A minibinder for elongation factor P

A lone tryptophan lies in a loop beside the strands that form this site on elongation factor P from Erythrobacteraceae. The target sequence may cover only one domain of the protein.

Target: MGKSIASRFDHIDIEKSTLRAVIINDDELTLEMDFCLEPQHPDYEEPGEDEECCWHPGLLKFAGISKLQLDRRETDKDGIQRRFAIQKFNIEGTKFDMECEWGDIHLAARSIRVLTE

Starting binder, 76 residues: SKLRLLRVVVPLGDTDDEEAEDVIVYFNPFEEKGGSAYIYSSSMSLNSKSSKKFMRAARRALARLGITAPVYLVLR

Predicted structure:
Amino acid sequence: MGKSIASRFDHIDIEKSTLRAVIINDDELTLEMDFCLEPQHPDYEEPGEDEECCWHPGLLKFAGISKLQLDRRETDKDGIQRRFAIQKFNIEGTKFDMECEWGDIHLAARSIRVLTE
Amino acid sequence: SKLRLLRVVVPLGDTDDEEAEDVIVYFNPFEEKGGSAYIYSSSMSLNSKSSKKFMRAARRALARLGITAPVYLVLR
């Protein structure tokens, strides 16, 4: 019995998470993320005083992607790596849509994996 | 093994396109196989067609330099 893509985000608040980069290789797309962990997550730790969330680096890996559309919004001229706030996030069947400060990300995928290493 | 920085020009259009984008490729040679080649860009909007076109052109350019490692496009 296959689970919906959304159920693979157990105890991770994607909409409070941030994006660092979009990585493409053939028919695979990876979102390099700083996940905002919820207290029920096994790796949860109380956030520090300067932190809004328990941040944990991780990856969202999409395999068998199609209907890709990446609308880049801004370029960081400093070359400094940024954390891009996520504004909206939706998974509907195989369709994934995300609006964030980086830009807009749209695709369909056969599978998604969450890696928190 | 050490990370080597290699600048590779990847043409984004046909042969009439004079605007080629310089890309920075990180190459980590290993004794049994090469590492991964990472191409960094921060200004690129893509769809399925242009993504495949770019990656094919990038692999071709890297192959001319003897680089057959898996290629990753990193959009920051």

All structures and changes in binding described here are computational predictions, and none has been confirmed by measurement.

At the start, binder strand 4 pairs with target Val22 to Asn25, while a binder loop and the beginning of helix 1 follow target Lys67 to Arg72. Each mutant is made from the baseline, the best design so far, and its swaps carry forward only if it improves on that baseline.

Mutant 1. Binder Leu46 to Lys. This loop leucine rests against target Leu70, and their backbones are hydrogen-bonded. Relative to the baseline, the swap makes the predicted interaction much weaker. The lysine forms a salt bridge with target Glu74 and pairs its backbone with target Arg72 instead. Binder Ser48 loses its backbone pairing with target Leu68, and binder Leu73 its packing against target Ile24. The new charge pair seems to pull the loop out of register.

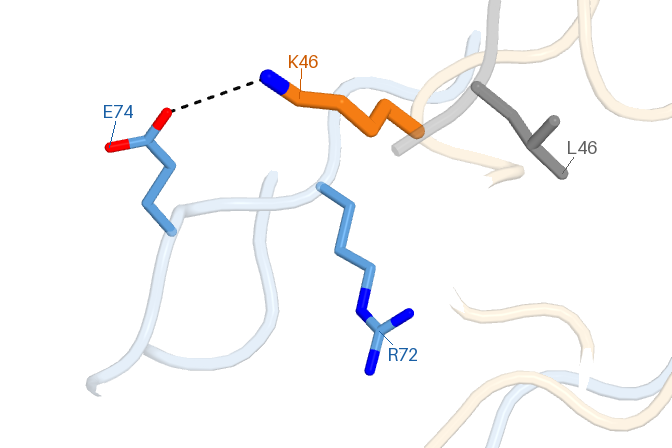
Leu46 to Lys near target Arg72 and Glu74, with the old binder laid onto the new pose, the old side chain gray, the new one orange and target residues blue. Only one of the repeated predictions is pictured each time, with dashes for its possible hydrogen bonds; the description keeps to bonds found in a majority of the models.

Mutant 2. Binder Asn47 to Phe. The asparagine, in the loop just before helix 1, only grazes target Leu68 and Gln69. The swap lowers predicted affinity sharply. No reliable pose emerges, so new contacts cannot be read. Asparagine often caps the start of a helix, a job an aromatic ring could not take over.

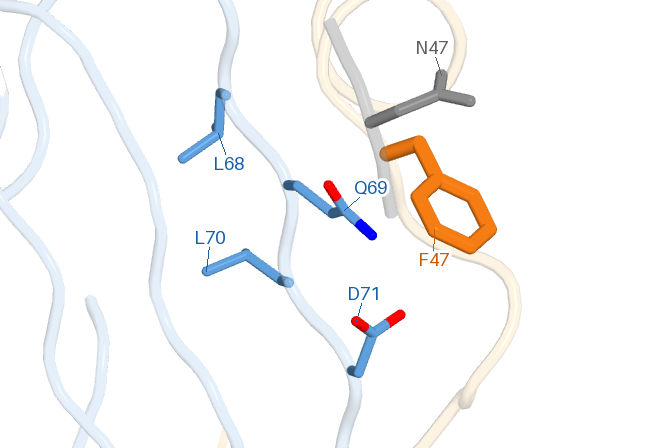
Asn47 to Phe, with target Leu68, Gln69, Leu70 and Asp71.

Mutant 3. Binder Asn47 to Lys. The same asparagine, lightly touching target Leu68 and Gln69, gives way to a long, positive side chain. This mutant is predicted to engage the target far less strongly than the baseline does. Again the pose is uncertain. With two such different replacements faring alike, the likelier cause is the loss of asparagine itself.

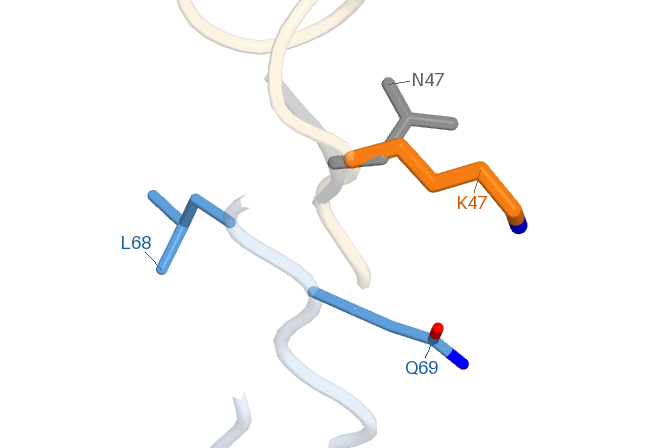
Asn47 to Lys, with target Leu68 and Gln69.

Mutant 4. Binder Ser48 to Leu. This helix 1 serine hydrogen-bonds to the backbone of target Lys67 and Leu68, and its own backbone pairs with Leu68. The swap leaves the computed interaction about as strong as before. Leucine keeps the backbone pairing and leans against target Ser66 and Leu68, while binder Leu75 gains contact with target Arg72. Added packing may roughly offset the lost hydroxyl. Ser48 stays.

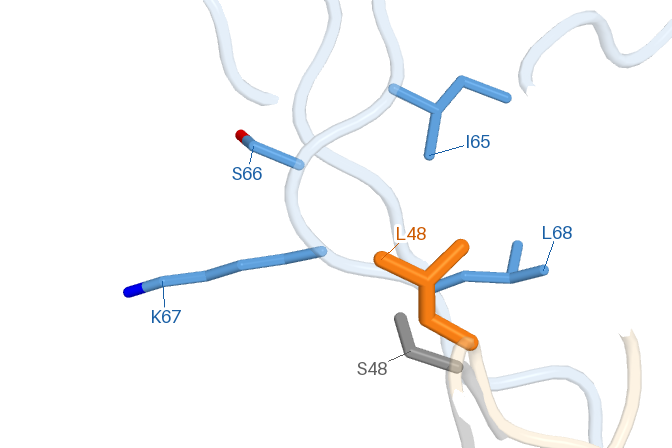
Ser48 to Leu, with target Ile65, Ser66, Lys67 and Leu68.

Mutant 5. Binder Leu75 to Arg. This strand 4 leucine nestles against target Val22 and Trp102 and hydrogen-bonds to both through its backbone. Predicted affinity falls steeply with the swap. The complex has no dependable pose. A long, charged side chain probably suits this nonpolar patch poorly, especially with target Arg72 nearby.

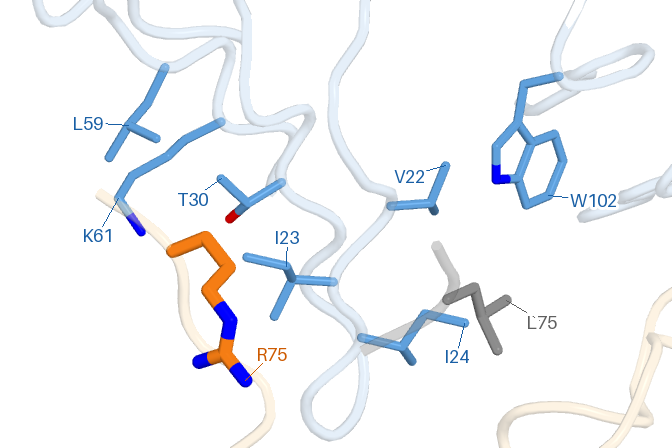
Leu75 to Arg, with the mutant laid onto the earlier pose, near target Val22, Ile23, Ile24 and Trp102.

Mutant 6. Binder Ser43 to His. This loop serine just brushes target Arg72. The mutant is expected to engage the target about as strongly as the baseline does. Histidine makes no lasting contact, which suggests that the serine's light touch contributes little. The swap is not kept.

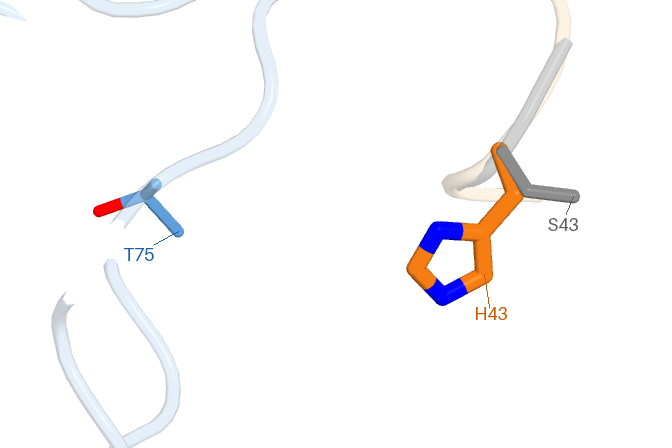
Ser43 to His, with target Thr75.

Mutant 7. Binder Ser42 to Thr. This loop residue hydrogen-bonds to target Arg72 through its backbone. Relative to the baseline, the swap makes the predicted interaction stronger. Threonine keeps the same bond, so the contacts do not explain the gain, though its branched side chain may steady the loop. Thr42 joins the baseline.

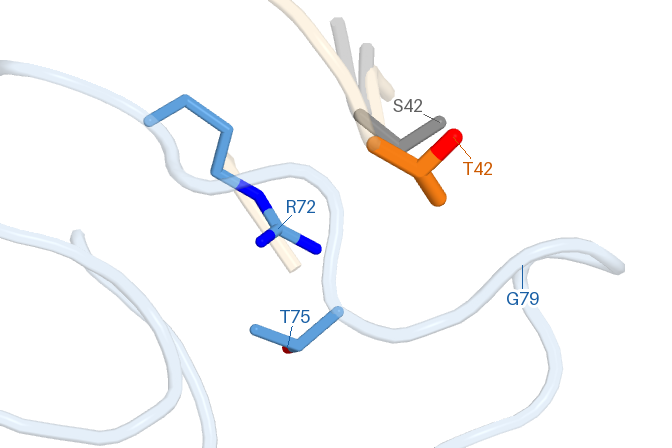
Ser42 to Thr, with target Arg72, Thr75 and Gly79.

Mutant 8. Binder Pro29 to Asp and Lys49 to Glu. Neither the strand 2 proline nor the helix 1 lysine has a steady contact with the target. Together the swaps raise predicted affinity. The new residues stay clear of the target too. The cause could lie in the binder's fold or its more negative charge, and neither swap can be credited alone. Both carry forward.

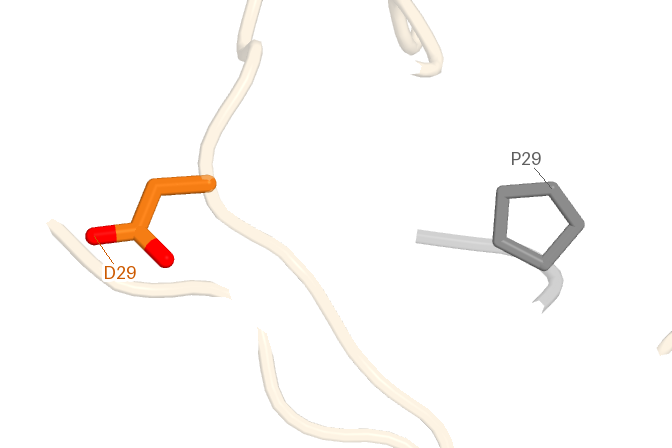
Pro29 to Asp, with the old binder laid onto the new pose and no target residue close enough to draw.

Mutant 9. Binder Asn47 to Leu. The loop asparagine sits at the fringe of target Leu68 and Gln69. The leucine mutant is predicted to engage the target much less strongly than the baseline does. Yet Leu47 rests against target Gln69, binder Leu46 regains packing with target Leu70, and binder Ser48 settles against target Lys67 and Leu68. These extra contacts cannot explain the loss, which again suggests that asparagine helps shape the binder here.

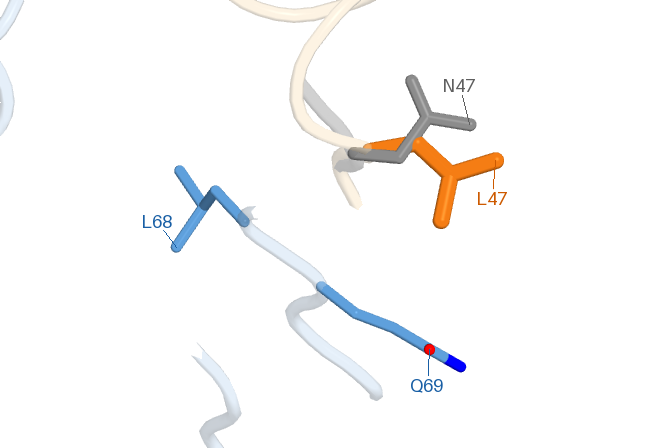
Asn47 to Leu, with target Leu68 and Gln69.

Mutant 10. Binder Asn47 to Gln and Leu75 to Asn. The asparagine skims target Leu68 and Gln69, and the leucine lies against target Val22 and Trp102. The pair makes the computed interaction far weaker than the baseline's. No trustworthy pose is found. Both positions have already proved sensitive, so either the longer amide at 47 or the polar group at 75 could be responsible.

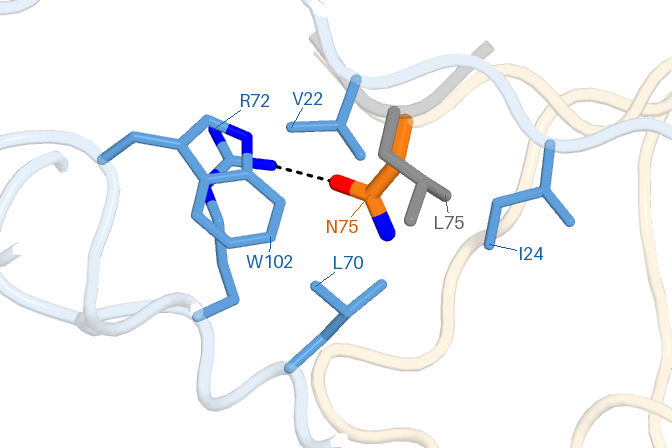
Leu75 to Asn, with target Val22, Ile24, Leu70, Arg72 and Trp102.

Mutant 11. Binder Val71 to Tyr. This strand 4 valine hydrogen-bonds to target Asn25 through its backbone. The swap keeps predicted affinity essentially unchanged. Tyrosine retains the bond, as might be expected for a main-chain contact. Binder Leu46 picks up packing with target Leu70, while the salt bridge from binder Arg59 to target Asp26 disappears. Val71 stays.

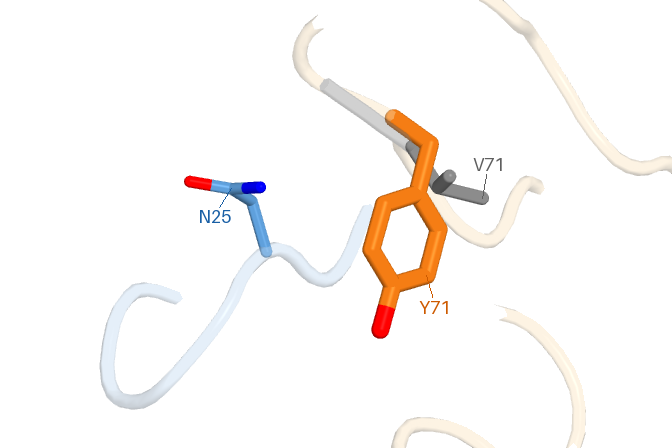
Val71 to Tyr, with target Asn25.

Mutant 12. Binder Ser45 to Asp. The hydroxyl of this loop serine bonds to the backbone of target Arg72. In the model, the mutant engages the target far less strongly than the baseline does. Aspartate holds no steady contact, even with an arginine to attract it. The serine probably donates a hydrogen bond, which a carboxylate cannot do.

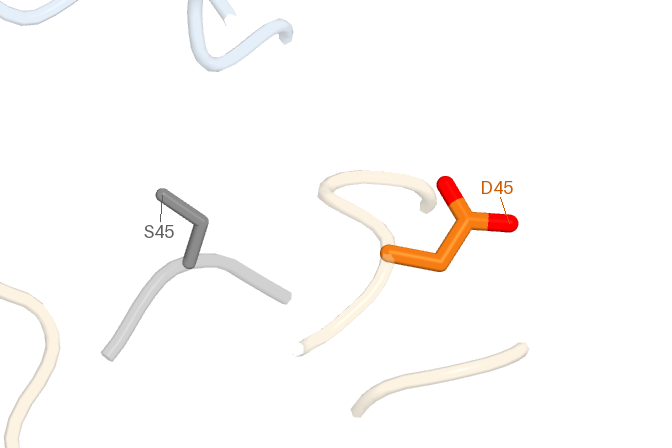
Ser45 to Asp, with the old binder laid onto the new pose and no target residue close enough to draw.

Mutant 13. Binder Ser43 to Ala and Arg59 to His. The loop serine grazes target Arg72, and the helix 1 arginine forms a salt bridge with target Asp26. Relative to the baseline, the swaps weaken the predicted interaction. Ala43 and His59 only brush those partners. Binder Thr42 and Ser45 give up their bonds to target Arg72, binder Met44 pairs with and packs against it instead, and Ser45 turns to target Gln69. The loop shift may matter more than the salt bridge, which mutant 11 lost without apparent cost, but the swaps cannot be separated.

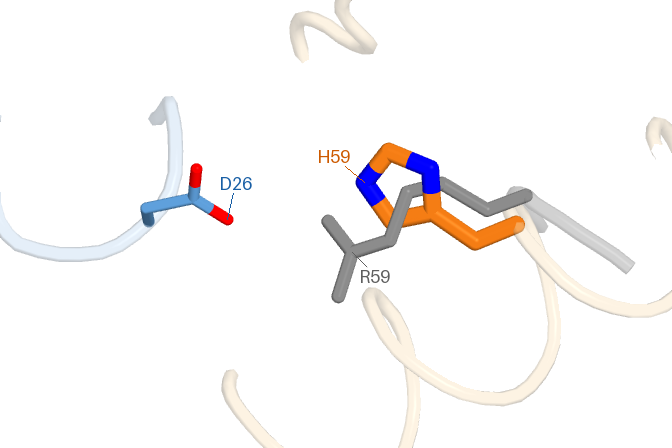
Arg59 to His, with target Asp26.

Mutant 14. Binder Leu5 to Pro. This strand 1 leucine has no lasting contact with the target. The swap raises predicted affinity. Proline makes no contact either, so any benefit is presumably indirect, perhaps through a stiffer backbone. Pro5 joins the baseline.

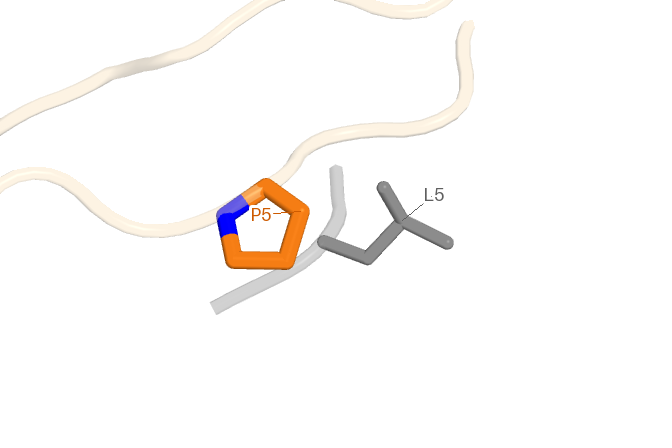
Leu5 to Pro, with no target residue close enough to draw.

Mutant 15. Binder Leu73 to Phe and Leu75 to Asp. In strand 4, Leu73 pairs with and lies against target Ile24, while Leu75 meets target Val22 and Trp102. The mutant is predicted to engage the target much less strongly than the baseline does. Phe73 keeps the Ile24 contacts. Asp75 keeps its backbone bonds, touches target Trp102 and forms a salt bridge with target Arg72, but loses the packing against Val22. A carboxylate in a nonpolar patch may cost more than the bridge returns, although Phe73 could also contribute.

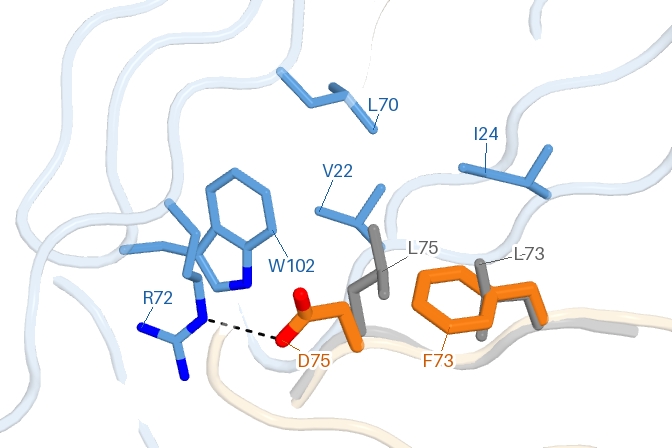
Leu73 to Phe and Leu75 to Asp, with target Val22, Ile24, Leu70, Arg72 and Trp102.

Mutant 16. Binder Lys33 to Arg. This strand 2 lysine makes no steady contact with the target. The swap leaves the computed interaction neither clearly stronger nor weaker. Arginine preserves the charge and also stays off the interface, which probably explains the indifference. Lys33 stays.

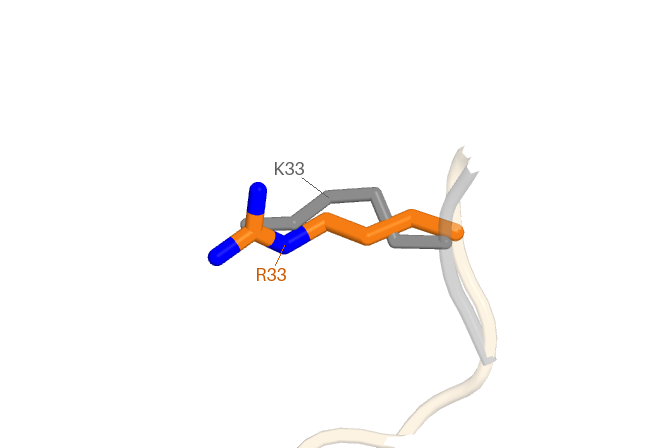
Lys33 to Arg, with no target residue close enough to draw.

Mutant 17. Binder Ser43 to Asp. The loop serine lightly touches target Arg72. The swap lowers predicted affinity. Aspartate also just skims the arginine and forms no salt bridge. The contacts offer no explanation, but since histidine is tolerated here, the negative charge may unsettle the loop.

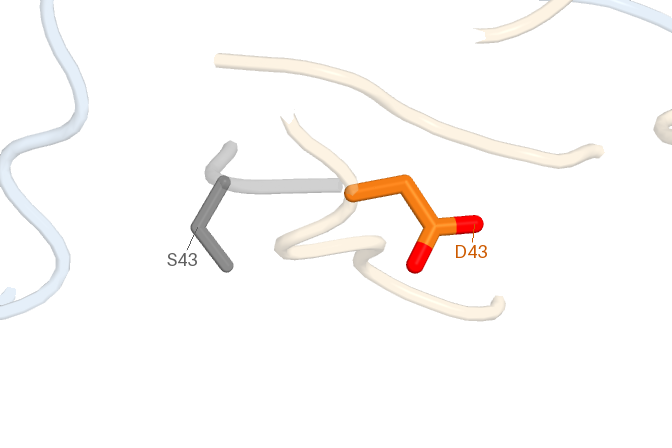
Ser43 to Asp, with the old binder laid onto the new pose and no target residue close enough to draw.

Mutant 18. Binder Leu75 to Phe. The strand 4 leucine fits against target Val22 and Trp102. This mutant is expected to engage the target far less strongly than the baseline does. The ring touches both and reaches target Leu70 and Arg72 as well. However, the bonds to Arg72 shift from binder Thr42 and Ser45 to binder Ser41, Ser43 and Met44, and binder Leu73 loses its packing against target Ile24. The patch seems to need leucine's size and shape as well as its nonpolar character.

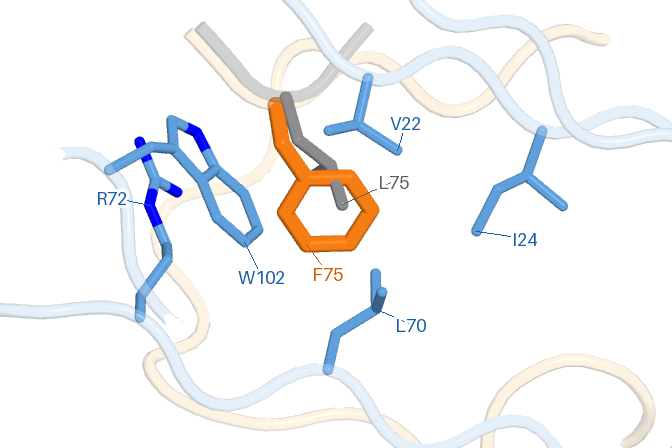
Leu75 to Phe, with target Val22, Ile24, Leu70, Arg72 and Trp102.

Mutant 19. Binder Met44 to Trp and Leu73 to Trp. The loop methionine grazes target Arg72, and the strand 4 leucine pairs with and rests against target Ile24. The swaps make the predicted interaction much weaker than the baseline's. Trp73 keeps the Ile24 contacts, while Trp44 only brushes target Leu70, Arg72 and Trp102. Binder Leu75 loses its backbone bond to Trp102, though a like-charge approach between binder Arg76 and target Arg82 is relieved. Either bulky ring may crowd the interface.

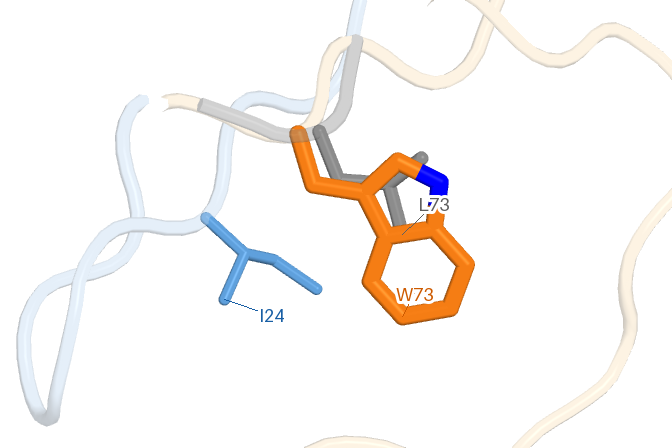
Leu73 to Trp, with target Ile24.

The best design is mutant 14, which carries Leu5 to Pro, Pro29 to Asp, Ser42 to Thr and Lys49 to Glu. It is predicted to bind far more strongly than the starting design, and its interface is modelled with confidence.

Final binder: SKLRPLRVVVPLGDTDDEEAEDVIVYFNDFEEKGGSAYIYSTSMSLNSESSKKFMRAARRALARLGITAPVYLVLR

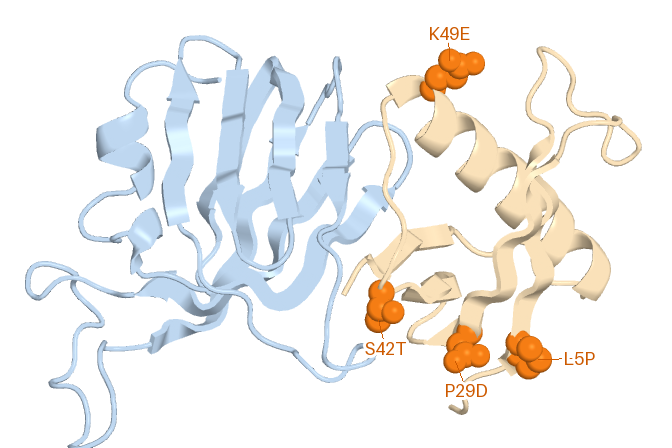
The final complex, with the target pale blue, the binder pale orange and the side chains that differ from the start as orange spheres.

The predictions favor a binder that pairs its backbone with both stretches of the site and keeps that register. In strand 4, binder positions 71 to 75 cover target Val22 to Asn25. Binder Leu75 is favored against target Val22 and Trp102, and Leu73 against target Ile24, although position 73 is never changed alone. Binder Tyr72 and Val74 supply untested packing against target Ile23, and position 71 accepts valine or tyrosine.

Along target Lys67 to Arg72, the models favor threonine at binder position 42, a serine hydroxyl at 45, nonpolar leucine at 46 and asparagine at 47. Position 48 takes serine or leucine, and the salt bridge from binder Arg59 to target Asp26 appears dispensable. Away from the interface, the predictions favor Pro5 and the Asp29 and Glu49 pair, for reasons the contacts do not reveal.

They disfavor charged or aromatic side chains at binder position 75, lysine at 46, aspartate at 43 or 45, and every replacement tried at 47. On this target, a new salt bridge or extra packing is not expected to pay if it disturbs the existing fit.